Mutating a minibinder against Multi PDZ domain protein 1-like protein

The target is Multi PDZ domain protein 1-like protein from Psoroptidia, possibly a single domain of it.

Target sequence: MMVVMMMMMMMILEQNSTKIIELYKGPNGFGFSIVGGYESMHGNLPICVSKIIPNGSASIDGRLQKGDILLTVNGIDLNGLTHDEVVDILKNIDGECQLLILNGR

Starting minibinder sequence: SRFPRMTESDARYVLILRVMKEFVRFLAAQMGLKNEKEYLKEVERIVKEASEKGLSKEETVEEFFRFVETLQ

The two are predicted to dock like this:
């Protein structure tokens, strides 16, 4: 049983891909919205891109997509943070942010 | 304020850590384990040490499951 779980974990790690992208803050932020984060009711939900704002930095860059999962922002691990904590992190960045994202394929 | 540039190795470390933590959270919930925070800190230590030692992905998964066996 343990060997099967180890094999399943290795398959999951092989199938998932990460991408590092850099966005620059525009007049209206980085140009994307998020959902998810830690909630007492629903637990630790992934931070997920819910919307790409037309003509914003993310839209112009073109690499970030609705449904992408944000793993880190400027090296800060988002796992376990609330939605509002992640919004505050993004709000307080001036200039460039480096996003580590997980896209399913 | 600039930050160190993340490498592909750093990105893989973050992914491995995320997946293993979620697995432990799932097990803790299913088994009614009370020490979730301590278990997550142990996962962080295991993955960090594996990275520092240059262990392969497979070797890191093996070390993780040795820890998982202690939870049962």
């Amino acid at each position: 049983m343990m060997v099967v779980m180890m094999m399943m974990m290795m398959m999951i790690l092989e199938q998932n891909s990460t991408k590092i992208i850099e966005l620059y803050k525009g007049p209206n932020g980085f140009g994307f919205s998020i959902v998810g984060g830690y909630e007492s009711m629903h637990g630790n939900l992934p931070i997920c891109v819910s919307k790409i704002i037309p003509n914003g930095s993310a839209s112009i860059d073109g690499r970030l997509q609705k449904g992408d999962i944000l793993l880190t922002v400027n090296g800060i691990d988002l796992n376990g943070l609330t939605h509002d904590e992640v919004v505050d992190i993004l709000k307080n960045i001036d200039g460039e942010c480096q996003l580590l994202i997980l896209n399913g394929r | 304020s600039r930050f160190p540039r993340m490498t592909e190795s750093d990105a893989r470390y973050v992914l491995i850590l995320r997946v293993m933590k979620e697995f432990v959270r799932f097990l803790a919930a299913q088994m009614g384990l009370k020490n979730e925070k301590e278990y997550l800190k142990e996962v962080e230590r295991i993955v960090k040490e594996a990275s520092e030692k240059g262990l392969s992905k497979e070797e890191t998964v093996e070390e993780f499951f040795r820890f998982v066996e202690t939870l049962q």

All structures and binding outcomes here come from computational prediction, not from measurement.

The first mutant, E22N, is predicted to bind more tightly than the starting design. Glu22, in the binder's first helix, has no steady target contact, whereas Asn22 lightly brushes the target's loop residues Asn44 and Asn79. A neutral amide may suit these polar neighbors better than a carboxylate, and elsewhere an unfavorable pairing of binder Glu58 with target Glu14 disappears. This mutant becomes the baseline.

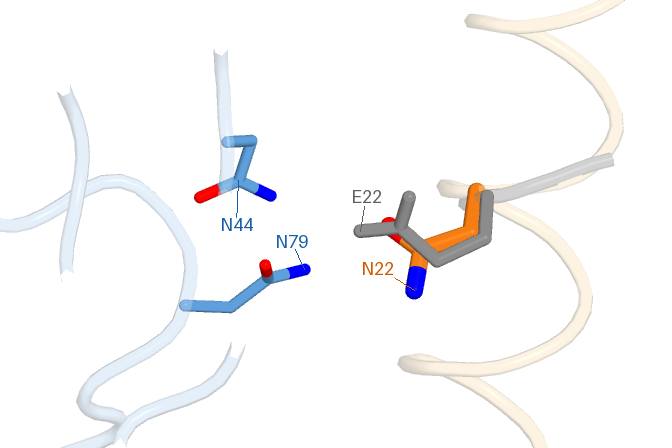
E22N beside target Asn44 and Asn79, with the old side chain in gray, the new one in orange and target residues in blue. Throughout, dashed lines are the polar contacts of just the one model drawn; the text follows the consensus of the predictions, so the two can differ.

With K57R and V68L together in the third helix, computed binding goes down. In the baseline, Lys57 lies against target Met10 and Leu13, and Val68 against target Met2. Both replacements are larger, but the mutant cannot be placed reliably on the target, so the contacts do not show which is responsible. Neither is kept.

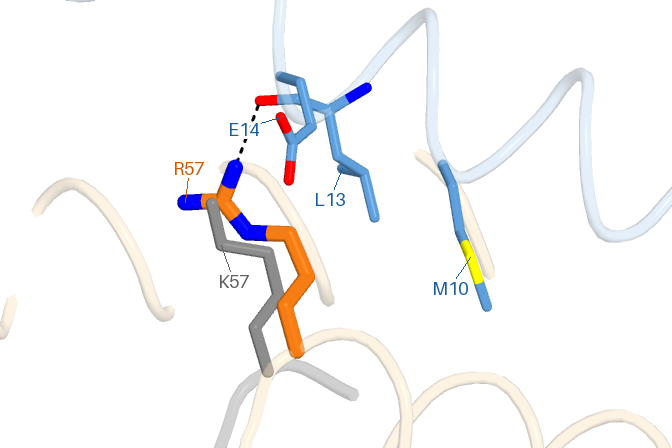
K57R with target Met10, Leu13 and Glu14.

The combination of M6I, R18H and L27Y is predicted to boost binding. In the binder's N-terminal loop, Ile6 keeps the backbone hydrogen bond to target Gln98 but packs on Gly75 instead of Ile20 and Leu100. In the first helix, His18 still rests on target Leu71 and Asn79, giving up arginine's bond to the Leu71 backbone and replacing its salt bridge to Asp77 with a hydrogen bond. Tyr27 grazes target Met2, where leucine had no steady contact. Binder Arg25 also comes to pack on target Asn44 and hydrogen bond to Asn79. The gain cannot be assigned to any one mutation, and all three enter the baseline.

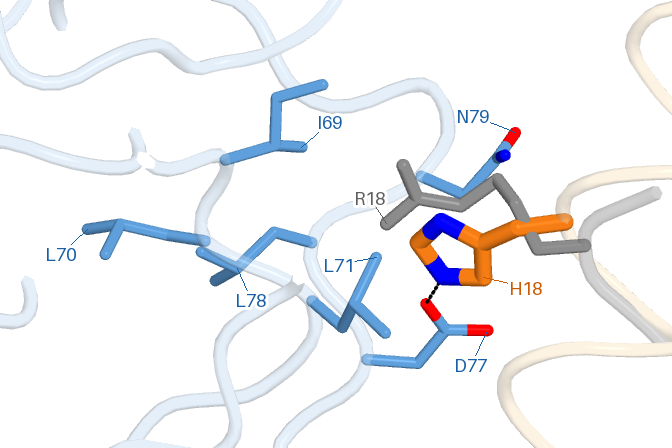
R18H with target Leu71, Asp77, Asn79 and their neighbors.

I6Y with L15A is predicted to bind far more weakly, and yields no dependable model of the complex. Binder Leu15 normally sits against Leu13 of the target's helix and Thr18 and Leu102 of its strands. Alanine probably leaves that largely hydrophobic patch uncovered, though a bulky ring in place of Ile6, by target Gly75 and Gln98, could also be at fault. The baseline stays.

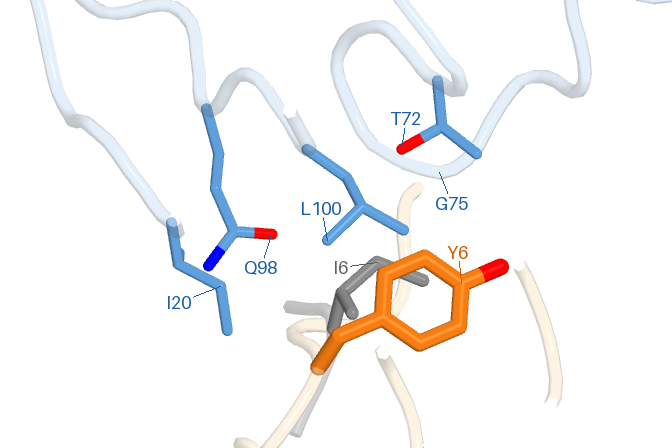
I6Y with target Ile20, Thr72, Gly75, Gln98 and Leu100.

F3Y leaves predicted affinity about the same. In the N-terminal loop, Phe3 packs on target Asn74 and Gln98, while Tyr3 packs only on Asn74. Hydrogen bonds appear from binder His18 to target Asn79 and from binder Asn22 to target Asn44, with no net benefit. The hydroxyl seems tolerated, but the mutation is not adopted.

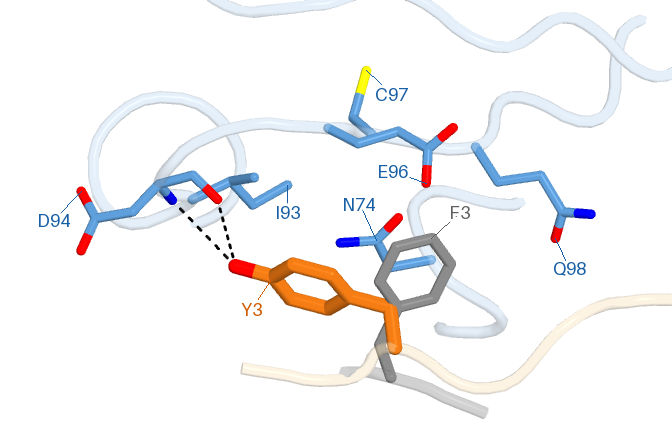
F3Y with target Asn74, Glu96, Gln98 and their neighbors.

A mutant carrying F3H and R25L is predicted to bind worse. His3 stays on target Asn74 and hydrogen bonds to its backbone, but leaves Gln98. Leu25 has no steady contact, so arginine's packing on target Asn44 and its bond to Asn79 are gone. Binder His18 also loses target Asp77 and its packing on Asn79. A weakened polar network is a plausible cause, although the two mutations are not separated. Both are dropped.

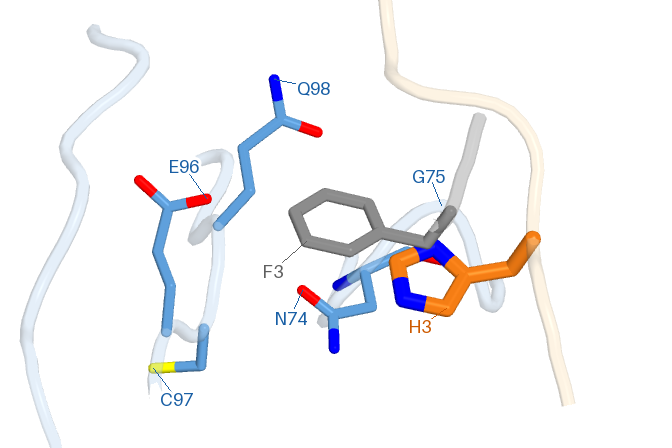
F3H with target Asn74, Gly75, Glu96 and Gln98.

K57R on its own is predicted to diminish binding. Lys57 packs on target Leu13 and forms a salt bridge with Glu14. Arg57 packs on Met10 and Leu13 and bonds to the Leu13 backbone, but makes no such bridge. Binder Arg5 also loses its salt bridge to target Glu96, and new contacts from binder Ile6, His18 and Asn22 do not compensate. Lysine appears to place its charge better here, and it stays.

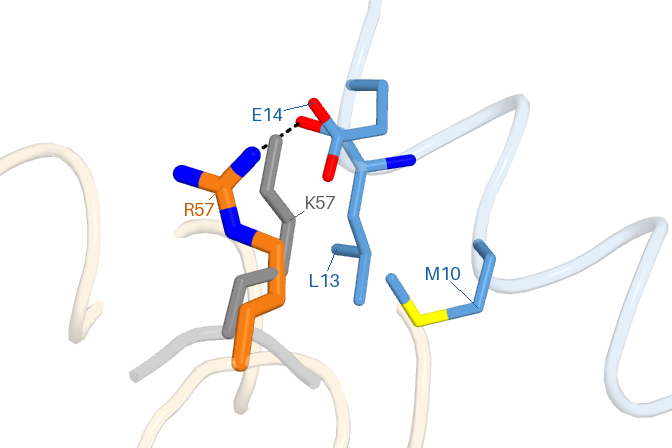
K57R with target Met10, Leu13 and Glu14.

Predicted affinity is higher for R5K combined with V68L. Loop residue Arg5 forms salt bridges with target Glu22 and Glu96, whereas Lys5 keeps the one to Glu96 and packs on Gln98. Leu68 meets target Met2 as valine does, perhaps covering it more fully. Binder Asn22 gains a hydrogen bond to target Asn44, while binder Glu58 again comes near the like-charged target Glu14. These mixed changes do not single out a cause, but they show that Leu68 can be accommodated. Both mutations are carried forward.

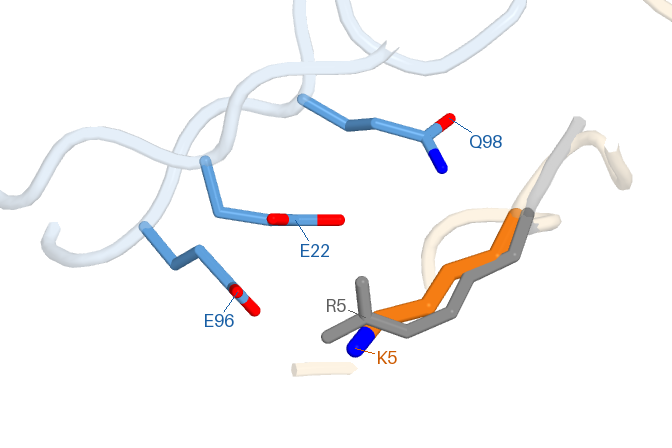
R5K with target Glu22, Glu96 and Gln98.

I6M, which restores the starting residue, is predicted to bind more weakly than this baseline. Met6 adds packing on target Ile20 to that on Leu100, but lacks the backbone hydrogen bond that Ile6 makes to Gln98. Binder Lys5 loses target Glu96, and binder Leu15 loses target Leu13. In this setting the extra packing seems to cost the loop its polar anchors, so Ile6 is retained.

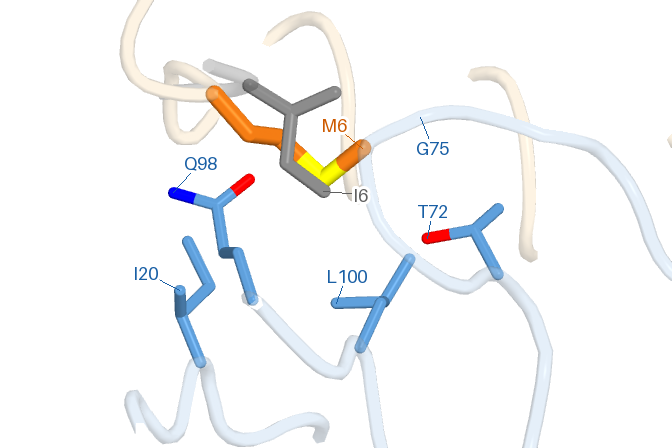
I6M with target Ile20, Thr72, Gly75, Gln98 and Leu100.

Computed binding goes down sharply with M20V and R25Q, both in the first helix, and no trustworthy bound arrangement emerges. In the baseline, Met20 packs on target Met9, and Arg25 engages target Asn44 and Asn79. Valine is shorter than methionine and less suited to a helix, while glutamine lacks arginine's reach and charge. Either could account for the loss, and neither is kept.

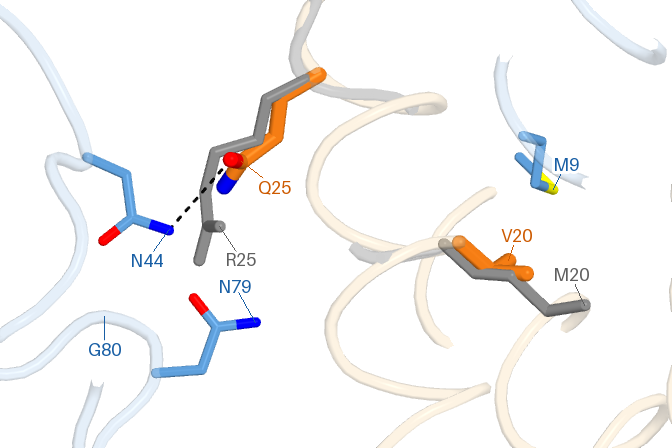
R25Q and M20V with target Met9, Asn44, Asn79 and Gly80.

For L17I with R25F, predicted affinity is lower. Binder residue 17 only skims target Asp77 in either form. Phe25 packs on target Tyr38 and Asn44 but cannot supply arginine's hydrogen bond to Asn79. Binder His18 gains a bond to Asn79 while losing its packing there and its bonds to Asp77 and the Leu71 backbone, and binder Glu44 approaches the like-charged Asp77. The aromatic packing apparently does not make up for these changes. The baseline is unchanged.

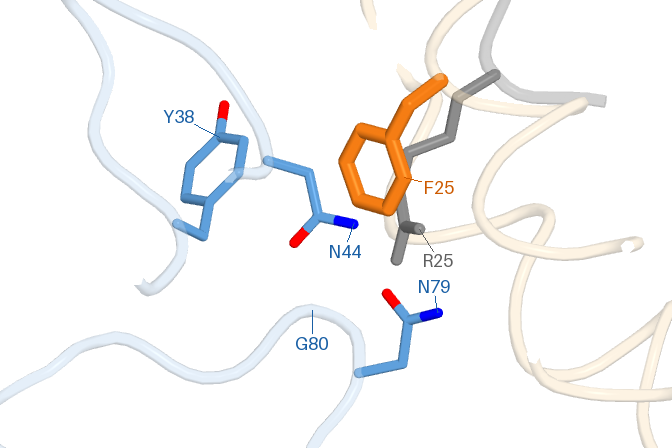
R25F with target Tyr38, Asn44, Asn79 and Gly80.

The triple mutant F3N, T7L and H18Y is predicted to bind worse. Asn3 loses the ring's packing on target Asn74, and Leu7 loses threonine's faint touch on Ile20. Tyr18 packs on target Leu71 and Leu102, but gives up histidine's contact with Asn79 and its hydrogen bonds to Asp77 and the Leu71 backbone. The salt bridge from binder Lys5 to target Glu96 breaks too. The cost may be spread over several sites, and all three mutations are discarded.

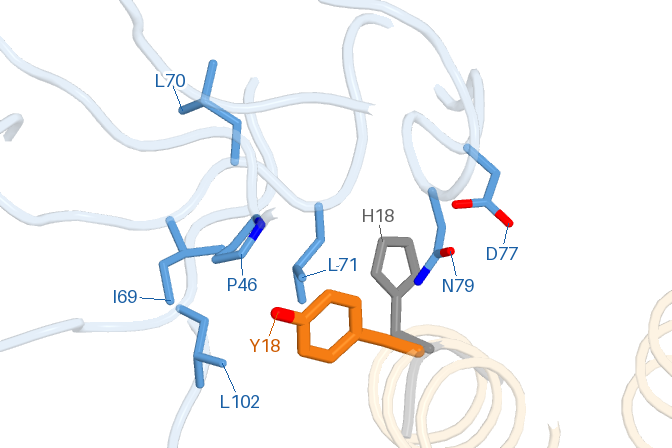
H18Y with target Leu71, Asp77, Asn79, Leu102 and their neighbors.

I6Q alone is predicted to diminish binding greatly. Gln6 keeps the backbone bond to target Gln98, hydrogen bonds to Thr72 and packs on Thr72 and Gly75, but it leaves Leu100. Binder Lys21 and Asn22 lose their contacts with target Asn79, and binder His18 its bond to the Leu71 backbone. The likely lesson is that a new hydrogen bond cannot replace a nonpolar side chain against this strand surface. Ile6 remains.

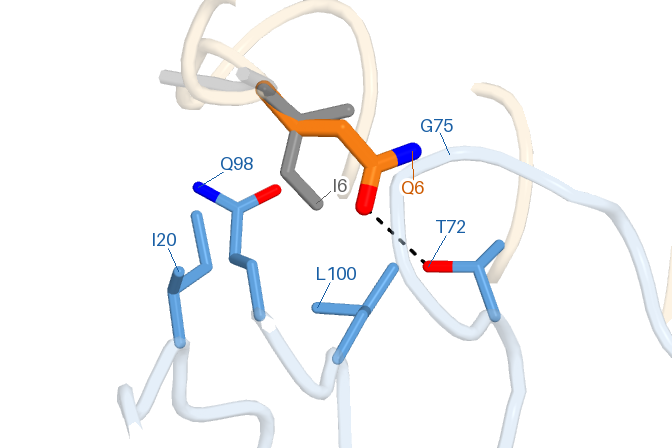
I6Q with target Ile20, Thr72, Gly75, Gln98 and Leu100.

With V14A, computed binding goes up. Val14, in the first helix, packs on target Thr72 and Leu100, which alanine only just reaches. Binder Ile6 gains packing on target Gln98. Binder His18 trades its bonds to target Asp77 and the Leu71 backbone, and its packing on Asn79, for a hydrogen bond to Asn79, while binder Glu44 nears Asp77. The contacts do not clearly explain the gain, though a smaller, helix-favoring residue may let the helix settle more comfortably. Ala14 joins the baseline.

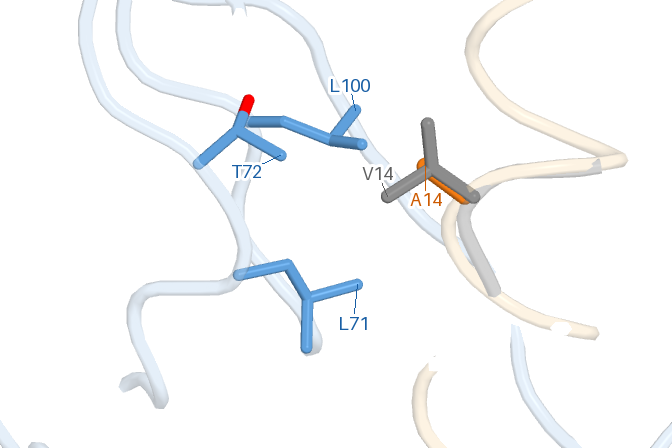
V14A with target Leu71, Thr72 and Leu100.

E8V with A14D is predicted to bind much worse, and the complex is not modeled with confidence. In the baseline, Glu8 brushes target Ile20, and Ala14 lies just over target Thr72 and Leu100. Aspartate would put a charge against a partly nonpolar surface, which is a plausible penalty, but valine near the start of the helix may contribute. Both are dropped.

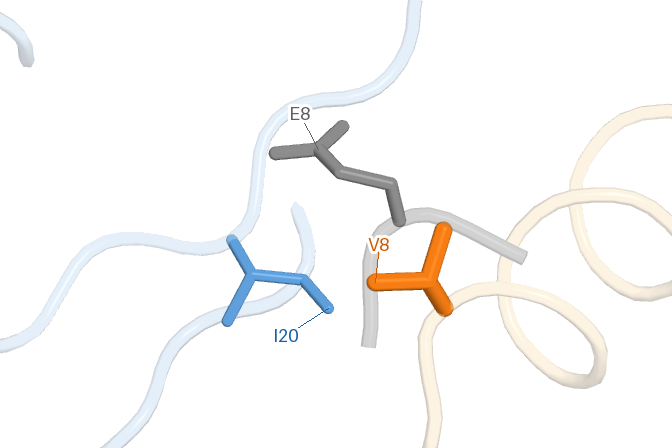
E8V with target Ile20.

R25Y is predicted to bind more weakly. Tyr25 spreads over target Tyr38, Asn44 and Gly80 but loses arginine's hydrogen bond to Asn79. As a single mutation, it supports what the leucine, glutamine and phenylalanine mutants could only suggest: this site seems to favor a long, positively charged hydrogen-bond donor. Arg25 is kept.

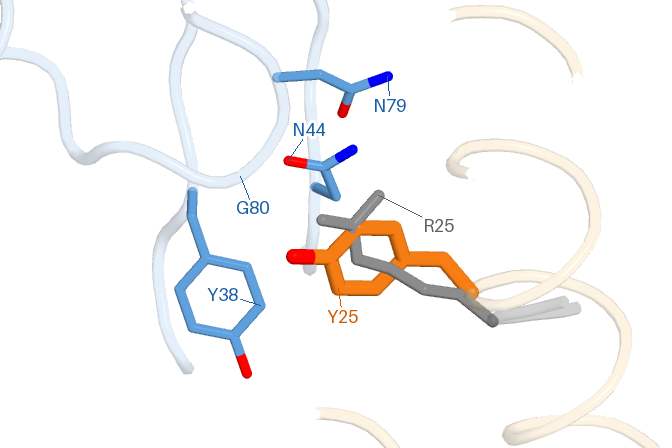
R25Y with target Tyr38, Asn44, Asn79 and Gly80.

F3Y and I6M together are predicted to bind more tightly. Tyr3 packs on target Asn74 as phenylalanine does. Met6 keeps isoleucine's packing on target Ile20 and Leu100, trades packing on Gln98 for Thr72, and this time holds the backbone bond to Gln98. Separately, on earlier baselines, F3Y was neutral and I6M unfavorable. The benefit may therefore depend on their pairing or on the room left by Ala14, which faces the same Thr72 and Leu100. Both are kept.

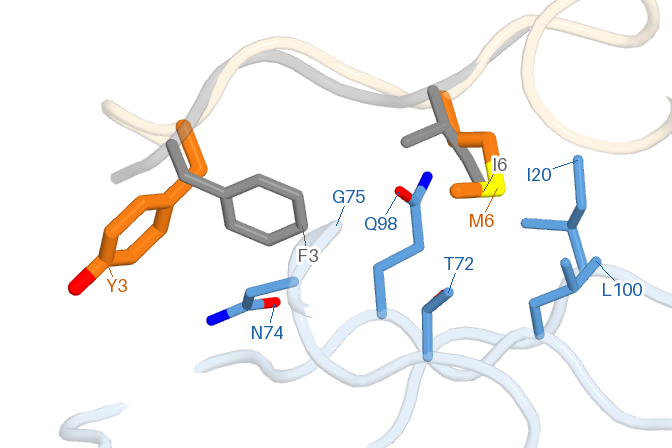
I6M and F3Y with target Ile20, Thr72, Asn74, Gly75, Gln98 and Leu100.

This last mutant is the best design overall, with a confidently modeled interface and far higher predicted affinity than the start. It carries F3Y, R5K, V14A, R18H, E22N, L27Y and V68L, with position 6 back at methionine.

Final sequence: SRYPKMTESDARYALILHVMKNFVRFYAAQMGLKNEKEYLKEVERIVKEASEKGLSKEETVEEFFRFLETLQ

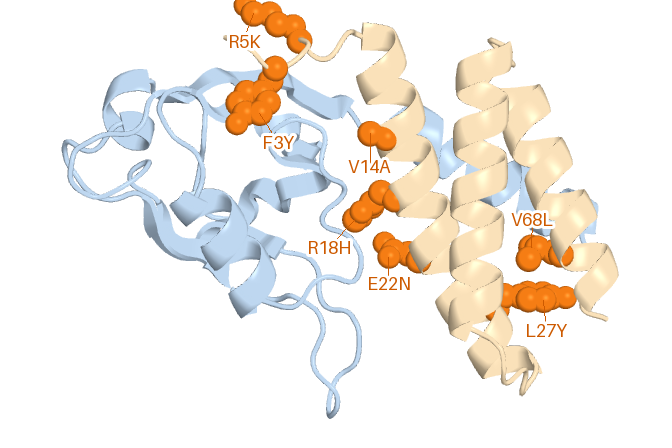
The final complex, with the target in pale blue, the binder in pale orange and side chains that differ from the start as orange spheres.

The predictions favor a binder that covers two largely hydrophobic surfaces. The target's methionine-rich helix, from Met2 to Leu13, is met by binder Ile16, Val19, Met20, Phe23, Tyr27, Val61, Phe64, Phe65 and Leu68, with Lys57 pairing with target Glu14. The strand surface around target Ile20, Leu100 and Leu102 is met by binder Ala11, Leu15 and a nonpolar residue at position 6, methionine or isoleucine depending on context, whose backbone bonds to target Gln98. Beside these, the predictions favor a small alanine at binder position 14 and phenylalanine or tyrosine at position 3, against target Asn74. The target's loop residues Asn44, Asp77 and Asn79 are best served by polar partners, here His18, Lys21, Asn22 and Arg25.

Single mutations argue against glutamine at binder position 6, tyrosine at 25 and arginine at 57. Shrinking Leu15 or Met20, putting a charge at 14, placing tyrosine at 6 or 18 and using histidine or asparagine at 3 also look unfavorable, though the evidence for these comes only from combined mutants.